User: A cysteine sits near two arginines in a helical stretch of my target, the citrate lyase acyl carrier protein from Sporomusaceae. What does this site want from a minibinder?

Target: MQKLLQPGQAGTVESNDIIITIAPANPGAGIIIELNSPVIKQYGLRITQVIQEALVSQGITDAQVHANDKGALDCTIRARLQTAVQRASAKGGI

Starting binder: SLLNSGEYVEVSKMGMQFIKDLIALAGYDLSDEEIEKKSDFDKKKGTYIVPLKLVRMAKEGLKKFKKDLSKEEFDFIASQIEVN

Here is the predicted structure of the unmutated complex.
């Protein structure tokens, strides 16, 4: 079970990129995603789904996510999300 | 190690998602369904057994993607699709 302990951010505001910030949420809050994208009408559900599936696959069930998309490919979204999660997660060990 | 004659690589579900994305980025005309069909799923482990040929195609895509990645991001993705 992955635990978010602090805000974590990855990505840039450049074209074809996405900047993602993830932060802890209270237990039971679910995954709350705020997305800005020039393609929100066409692809907003897809981008949200990619983020949600990637978080769930890592055992994250409660999180606050802010994403500002500038036309990122799915592989870019997954990479930035994973880095943001790693930066927000508990450090290993004792 | 996942080497067992050099024909297959075991990857997590996340690794499989990267493989699909990277094959498309490399420009190969393979759908996600075709990639899954060529692979096997180990229900006991919850992992995919992926032909090395597909992993090599994904590595071509990773090379194209590298300039968009930090070292941290590249190392993570590489670890998901092959043990270095």
């Amino acid at each position: 079970m992955q635990k978010l302990l602090q805000p974590g951010q990855a990505g840039t505001v450049e074209s074809n990129d996405i900047i993602i910030t993830i932060a802890p949420a209270n237990p039971g809050a679910g995954i709350i995603i705020e997305l800005n994208s020039p393609v929100i009408k066409q692809y907003g559900l897809r981008i949200t789904q990619v983020i949600q599936e990637a978080l769930v696959s890592q055992g994250i069930t409660d999180a606050q996510v802010h994403a500002n998309d500038k036309g990122a490919l799915d592989c870019t979204i997954r990479a930035r999300l994973q880095t943001a999660v790693q930066r927000a997660s508990a450090k290993g060990g004792i | 190690s996942l080497l067992n004659s050099g024909e297959y690589v075991e990857v997590s579900k996340m690794g499989m998602q990267f493989i699909k994305d990277l094959i498309a980025l490399a420009g190969y005309d393979l759908s996600d369904e075709e990639i899954e069909k060529k692979s096997d799923f180990d229900k006991k482990k919850g992992t995919y057994i992926v032909p090395l040929k597909l992993v090599r195609m994904a590595k071509e895509g990773l090379k194209k993607f590298k300039k968009d990645l930090s070292k941290e991001e590249f190392d993570f993705i590489a670890s998901q699709i092959e043990v270095n």

Advisor: Every structure and outcome here is computed, with changes in binding reflecting how a model rates each variant's interface, and nothing is measured. Each design carries swaps in the binder and is compared with the parent, the best design so far.

User: What about F18N+E73H? Binder Phe18 rests against target Arg78, while binder Glu73 forms a salt bridge with target Arg80 and a hydrogen bond with Thr83.

Advisor: The design ranks lower and has no reliable placement. Losing the salt bridge may matter, but the two swaps cannot be separated.

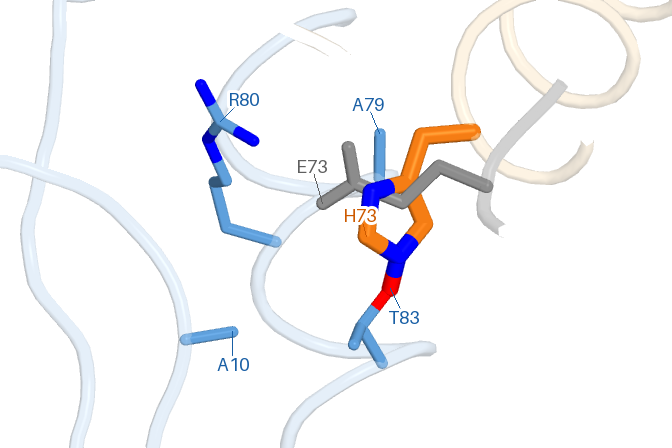
E73H near target Arg80 and Thr83, with the old side chain gray, the new one orange and target residues blue. Only one of the repeated predictions is pictured each time, with dashes for its possible hydrogen bonds; some don't hold up in repeat predictions, and the text doesn't count them.

User: And D21F+E73W? Besides Glu73, this replaces binder Asp21, which touches target Cys75 and pairs with Arg78.

Advisor: Predicted binding is weaker. The new contacts are uncertain, but neither aromatic ring can replace an acid's charge beside a target arginine.

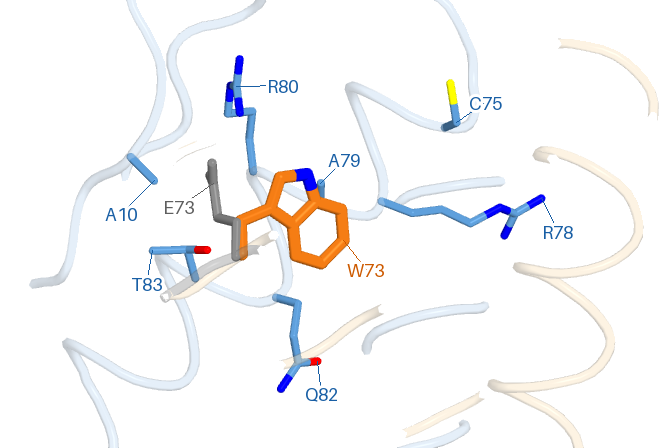
E73W overlaid on the parent's pose, near target Ala79, Arg80 and Thr83.

User: Suppose the pair is D21F+F76R, where binder Phe76 lies against target Gln82?

Advisor: That is predicted to be deleterious, and the pose is unresolved. Removing an acid and adding an arginine plausibly suits this arginine-bearing helix poorly.

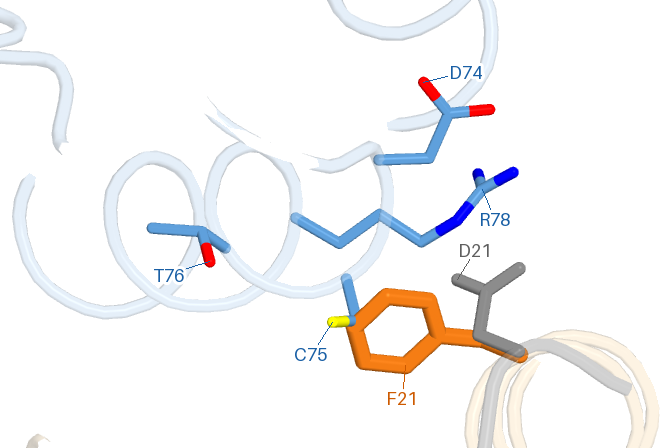
D21F overlaid on the parent's pose, near target Cys75 and Arg78.

User: How does E73K+F76A fare, replacing the binder's partners for target Arg80, Thr83 and Gln82?

Advisor: It ranks lower. No dependable pose emerges, though lysine could repel target Arg80, and alanine offers little packing surface.

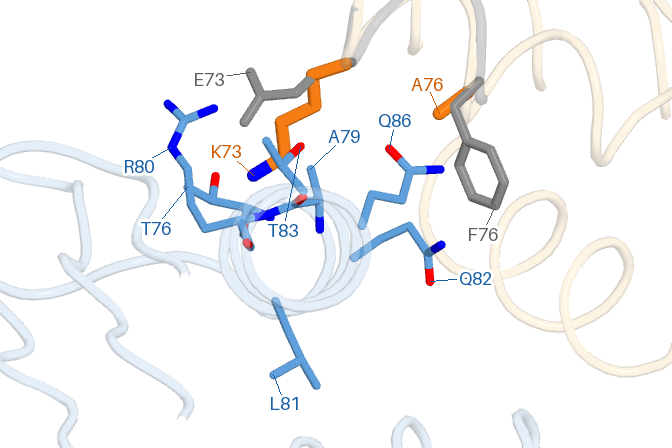
E73K+F76A overlaid on the parent's pose, near target Arg80, Gln82 and Thr83.

User: What of D68L+F76Y? Binder Asp68 has a backbone hydrogen bond to target Arg80, and binder Phe76 meets target Gln82.

Advisor: The modelled interface deteriorates. With no trustworthy pose, contacts cannot explain why.

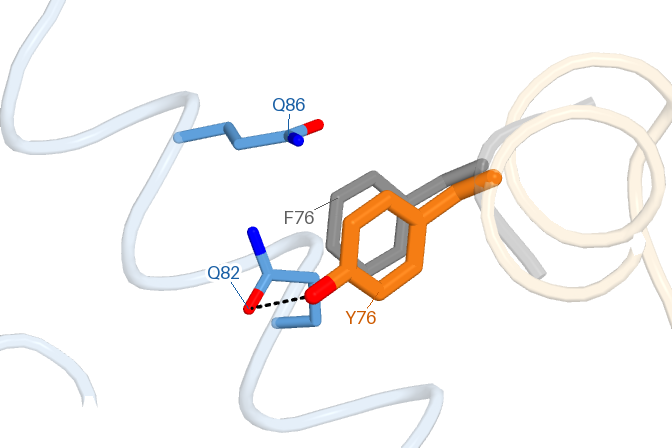
F76Y beside target Gln82 and Gln86.

User: And F18D+D68R, at the binder positions touching target Arg78 and Arg80?

Advisor: Predicted binding is much stronger, and this becomes the parent. The pose shifts: binder Asp18 forms a salt bridge with target Arg78 and touches Cys75. Binder Arg68 keeps the backbone bond to target Arg80, while reaching Glu14 and hydrogen-bonding to the Ser15 backbone.

Binder Met14 moves from target Gln58 to Arg78, which binder Gln17 releases, and binder Asp21 and Leu22 meet target Leu73 and Cys75, respectively. Better charge matching at both swapped positions is a likely reason, though neither swap is isolated.

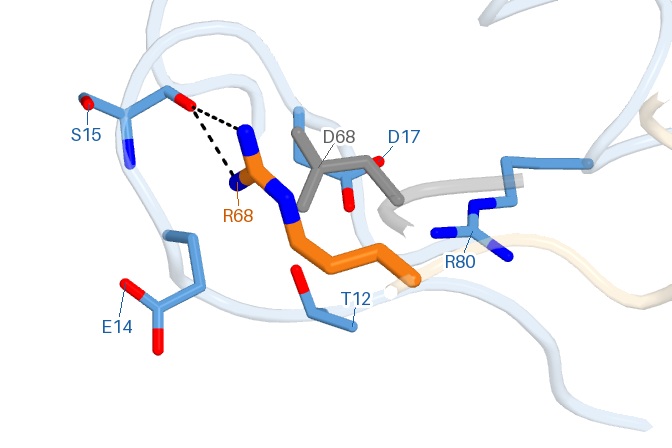
D68R near target Glu14, Ser15 and Arg80, with the old binder overlaid on the new pose.

User: From this parent, what does R68K+E73D do? Binder Arg68 reaches the target's Ser15 loop, and binder Glu73 contacts target Ala79, Arg80 and Thr83.

Advisor: It ranks far lower, without a credible pose. Both charges are preserved, so reach and hydrogen-bond geometry probably matter too.

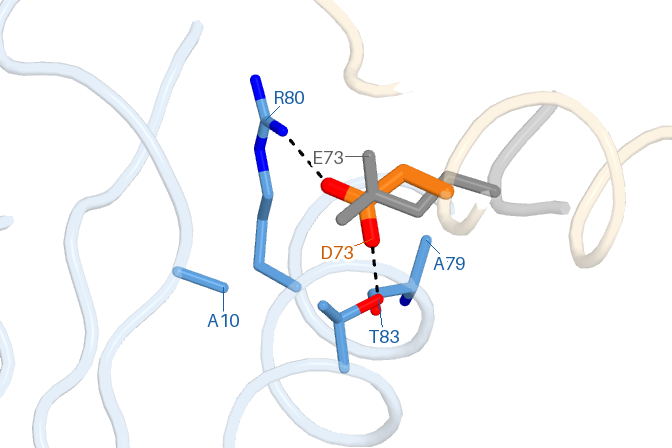
E73D beside target Ala79, Arg80 and Thr83.

User: How about M14Y+D18T+E73W+F76T? Binder Met14 and Asp18 contact target Arg78, binder Glu73 pairs with target Arg80, and binder Phe76 now covers target Arg78, Ala79 and Gln82.

Advisor: This is predicted to destabilize the complex greatly. Its placement is uncertain, perhaps because both salt-bridging acids disappear along with the Phe76 ring.

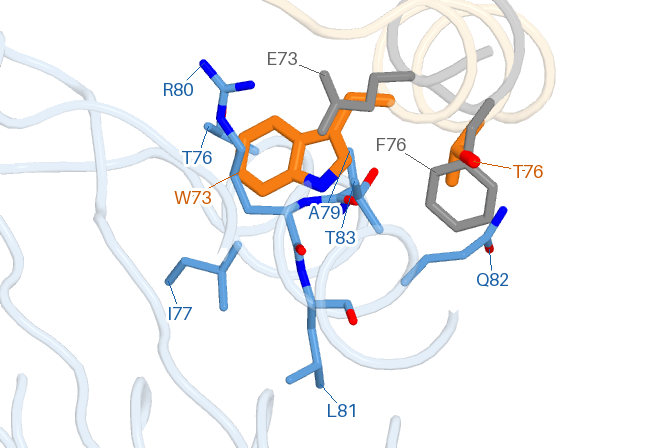
E73W+F76T overlaid on the parent's pose, near target Ala79, Arg80 and Gln82.

User: And D21M+F65H? Binder Asp21 touches target Leu73, and binder Phe65 lies against target Asn16, Asp17 and Thr76.

Advisor: Predicted binding is much weaker. The model settles on no convincing arrangement, leaving the cause open.

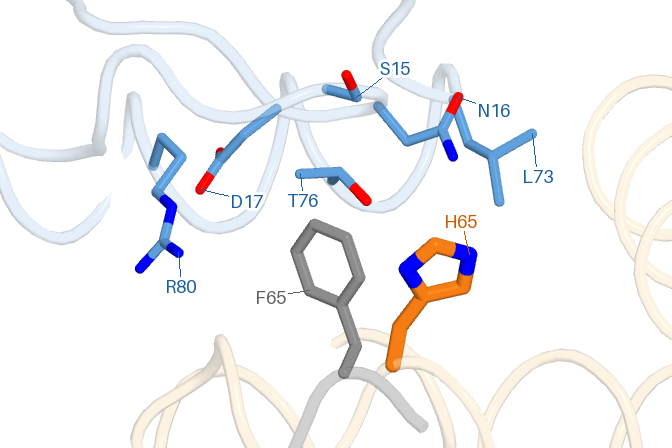
F65H near target Asn16, Asp17 and Thr76.

User: What happens with E73I+F76E, where the old binder residues together span target Arg78, Ala79, Arg80, Gln82 and Thr83?

Advisor: The modelled interface deteriorates sharply. New contacts cannot be assigned, but the acidic and hydrophobic roles of these neighbours appear not to be interchangeable.

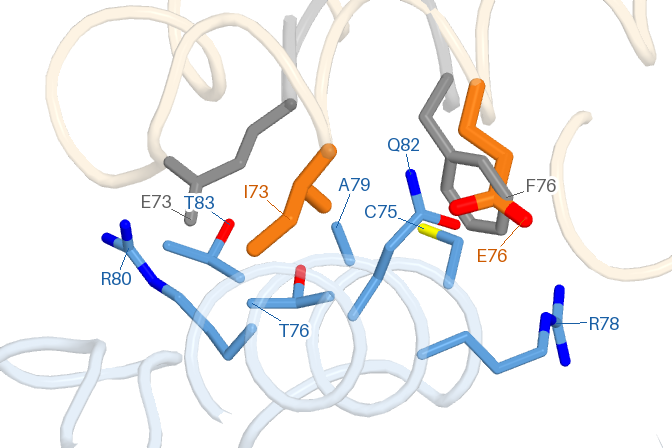
E73I+F76E overlaid on the parent's pose, near target Arg78, Ala79 and Arg80.

User: What about D21Q+E36K+F65L+E82N? Binder Asp21 touches target Leu73, binder Phe65 meets target Asn16, Asp17 and Thr76, and neither glutamate has a lasting target contact.

Advisor: It ranks higher and becomes the parent. Binder Gln21 keeps touching target Leu73 and hydrogen-bonds to both the backbone and side chain of Asp74. Binder Leu65 only grazes target Cys75 and Thr76, while binder Lys36 and Asn82 make no steady contact. Elsewhere, binder Arg68 gains packing against target Asp17, and binder Glu73 loses its packing against target Thr83.

A neutral amide can donate hydrogen bonds to an acid, which plausibly explains the gain, although all four swaps arrive together.

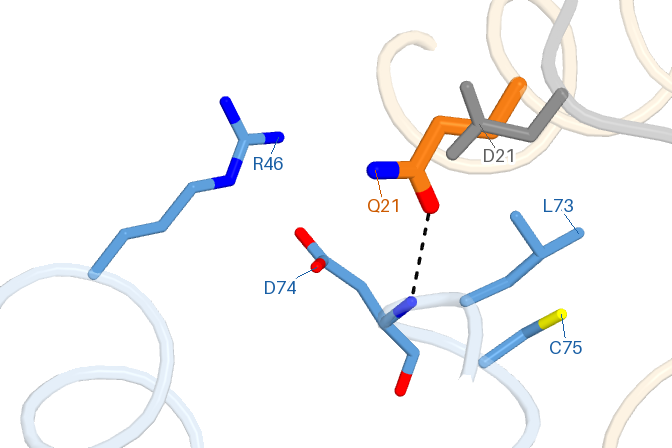
D21Q beside target Leu73, Asp74 and Cys75.

User: And Q21N+L22I+K44E+F76W? Binder Gln21 bonds to target Asp74, binder Leu22 touches target Cys75, and binder Phe76 covers the patch around target Ala79. Binder Lys44 has no steady partner.

Advisor: The set is predicted to be strongly deleterious, with no reliable pose. The shorter amide may fall short, or tryptophan may crowd the target helix.

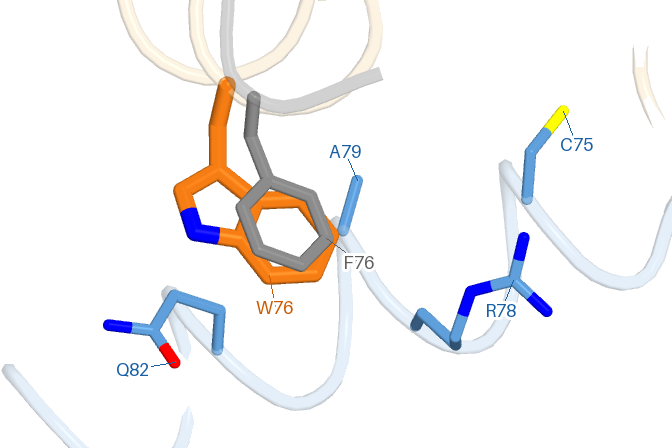
F76W near target Arg78, Ala79 and Gln82.

User: How does M14F+Q21H+L69R+E73R compare? Binder Met14, Gln21 and Glu73 engage target Arg78, Asp74 and Arg80, respectively, and binder Leu69 just brushes that last arginine.

Advisor: It ranks far lower and cannot be placed with confidence. Two new arginines near target Arg80 could be repulsive.

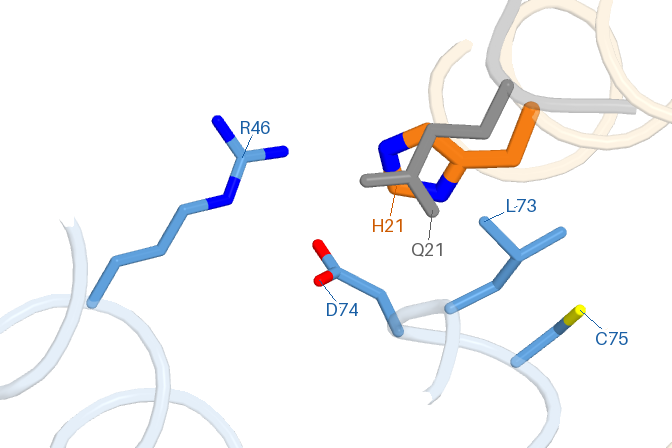
Q21H overlaid on the parent's pose, near target Leu73 and Asp74.

User: What of D18N+Q21E, changing the binder's salt bridge to target Arg78 and its hydrogen bonds to target Asp74?

Advisor: Predicted binding is far weaker. Binder Asn18 keeps only a hydrogen bond to target Arg78. Binder Glu21 gains a salt bridge with target Arg46 and bonds to the backbone of Asp74 and Cys75, but sits close to Asp74's negative charge. That repulsion and the lost Arg78 pairing probably outweigh the new bridge.

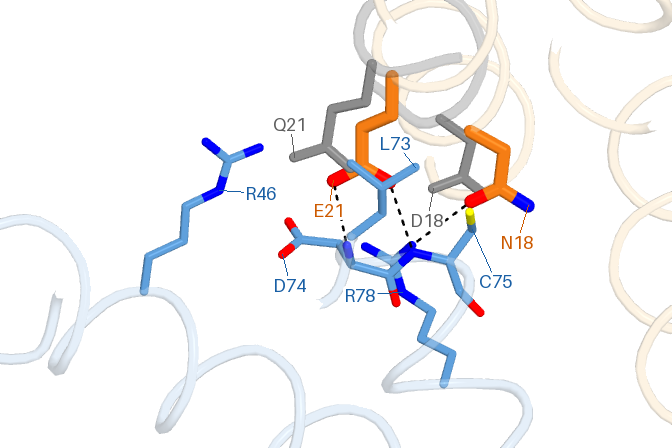
D18N+Q21E among target Arg46, Asp74 and Arg78.

User: And M14K+Q17D? Binder Met14 leans on target Arg78, while binder Gln17 skims target Arg46 and Asp74.

Advisor: The pair is predicted to destabilize the complex. Binder Lys14 still lies against target Arg78, and binder Asp17 has no steady contact. A positive charge may suit that arginine less well than neutral methionine does.

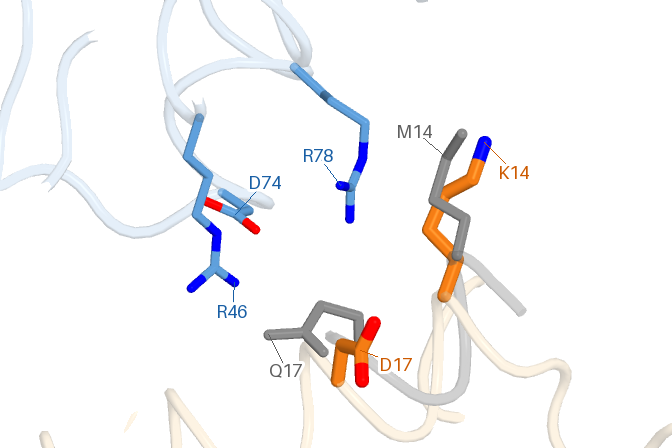
M14K+Q17D near target Arg46, Asp74 and Arg78.

User: What does L25D+E73D do? Binder Leu25 touches target Leu73, and binder Glu73 bonds to target Arg80 and Thr83.

Advisor: The modelled interface deteriorates greatly, leaving no clear pose. A charge beside target Leu73 could be costly, as could a shorter acid reaching for Arg80.

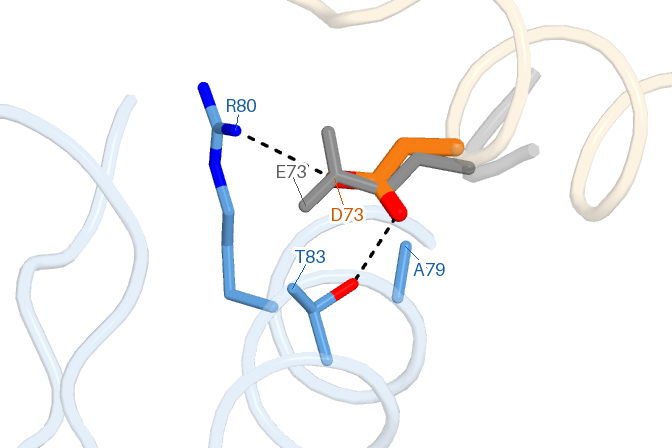
E73D near target Ala79, Arg80 and Thr83.

User: How about D18F+Q21D+E33D+R68F? Binder Asp18 and Arg68 form salt bridges with target Arg78 and Asp17, binder Gln21 bonds to target Asp74, and binder Glu33 has no steady contact.

Advisor: It ranks lower. Binder Phe18 lies against target Asp74, Cys75 and Arg78, and binder Phe68 against target Asp17 and Arg80, keeping its backbone bond. Binder Asp21 brings like charge near target Asp74, while binder Asp33 stays uninvolved. The added packing seemingly fails to repay the lost polar contacts.

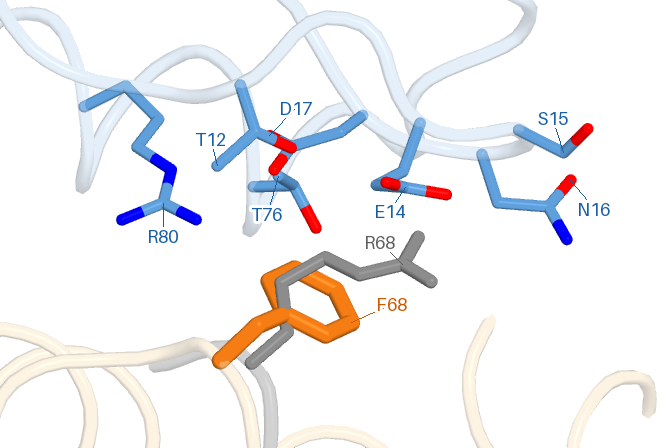
R68F near target Ser15, Asp17 and Arg80.

User: And R68H+E73Q, replacing the binder's salt-bridge partners for target Asp17 and Arg80?

Advisor: That is predicted to be highly deleterious. The geometry is uncertain, but largely neutral replacements would be expected to forfeit both charge pairs.

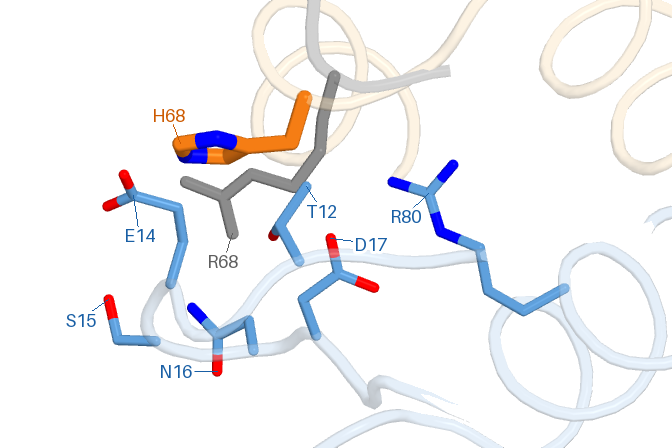
R68H near target Ser15, Asp17 and Arg80.

User: What about L25F+V83L? Binder Leu25 touches target Leu73, while binder Val83, in a loop, has no lasting contact.

Advisor: This is predicted to be beneficial and is carried forward. Binder Phe25 spans target Leu73 and Asn16, while binder Leu83 still lacks a steady partner. Binder Gln80 gains a hydrogen bond to target Arg78. Binder Asp18 and Leu22 leave target Cys75, and Asp18 comes near the like charge of target Asp74. The ring's broader coverage is a plausible cause, though an indirect effect of V83L remains possible.

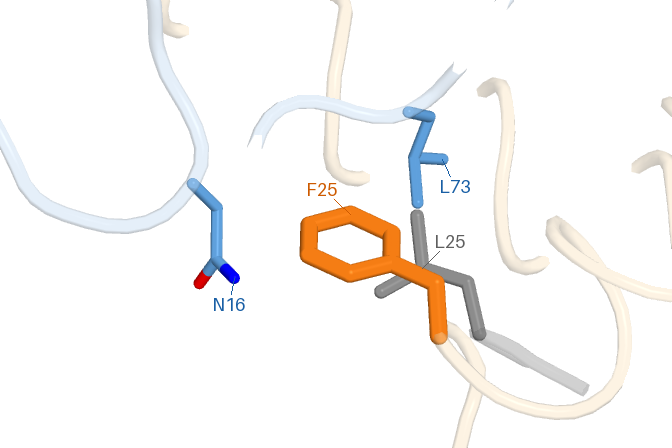
L25F beside target Asn16 and Leu73.

User: Which design is best overall, and what does it teach?

Advisor: The best carries F18D+D21Q+L25F+E36K+F65L+D68R+E82N+V83L. It ranks far higher than the start, with a confidently predicted interface.

Final binder: SLLNSGEYVEVSKMGMQDIKQLIAFAGYDLSDEEIKKKSDFDKKKGTYIVPLKLVRMAKEGLKKLKKRLSKEEFDFIASQINLN

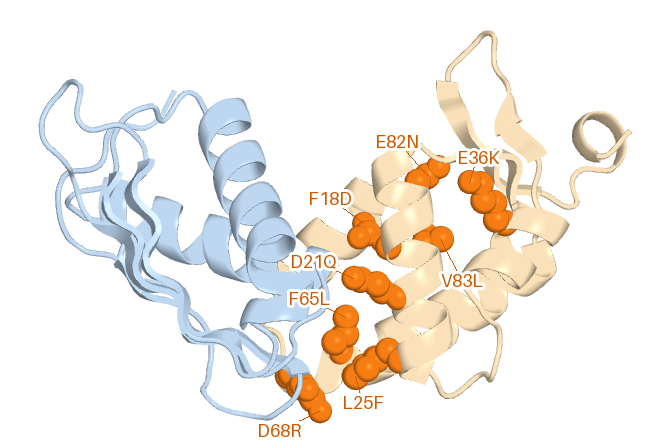
The whole final complex, with the target pale blue, the binder pale orange and side chains that differ from the start as orange spheres.

The predictions favor an acid for each of the target's central arginines: binder Asp18 for Arg78, and binder Glu73 for Arg80 and nearby Thr83. Along the binder's first helix, they also favor neutral Met14 against target Arg78, the Gln21 amide at target Asp74, and hydrophobic Leu22 and Phe25 over target Leu73. Binder Arg68 supplies a long hydrogen-bond donor for the backbone of target Ser15 and Asn16. On the binder's fourth helix, Phe76 and Ile77 cover target Ala79, while binder Gln80 bonds to target Arg78.

They disfavor acids at binder positions 21 and 25, positive charges facing the target's arginines, and replacing Glu73 or Phe76, even conservatively. Because every design combines swaps, each single-position preference remains an inference.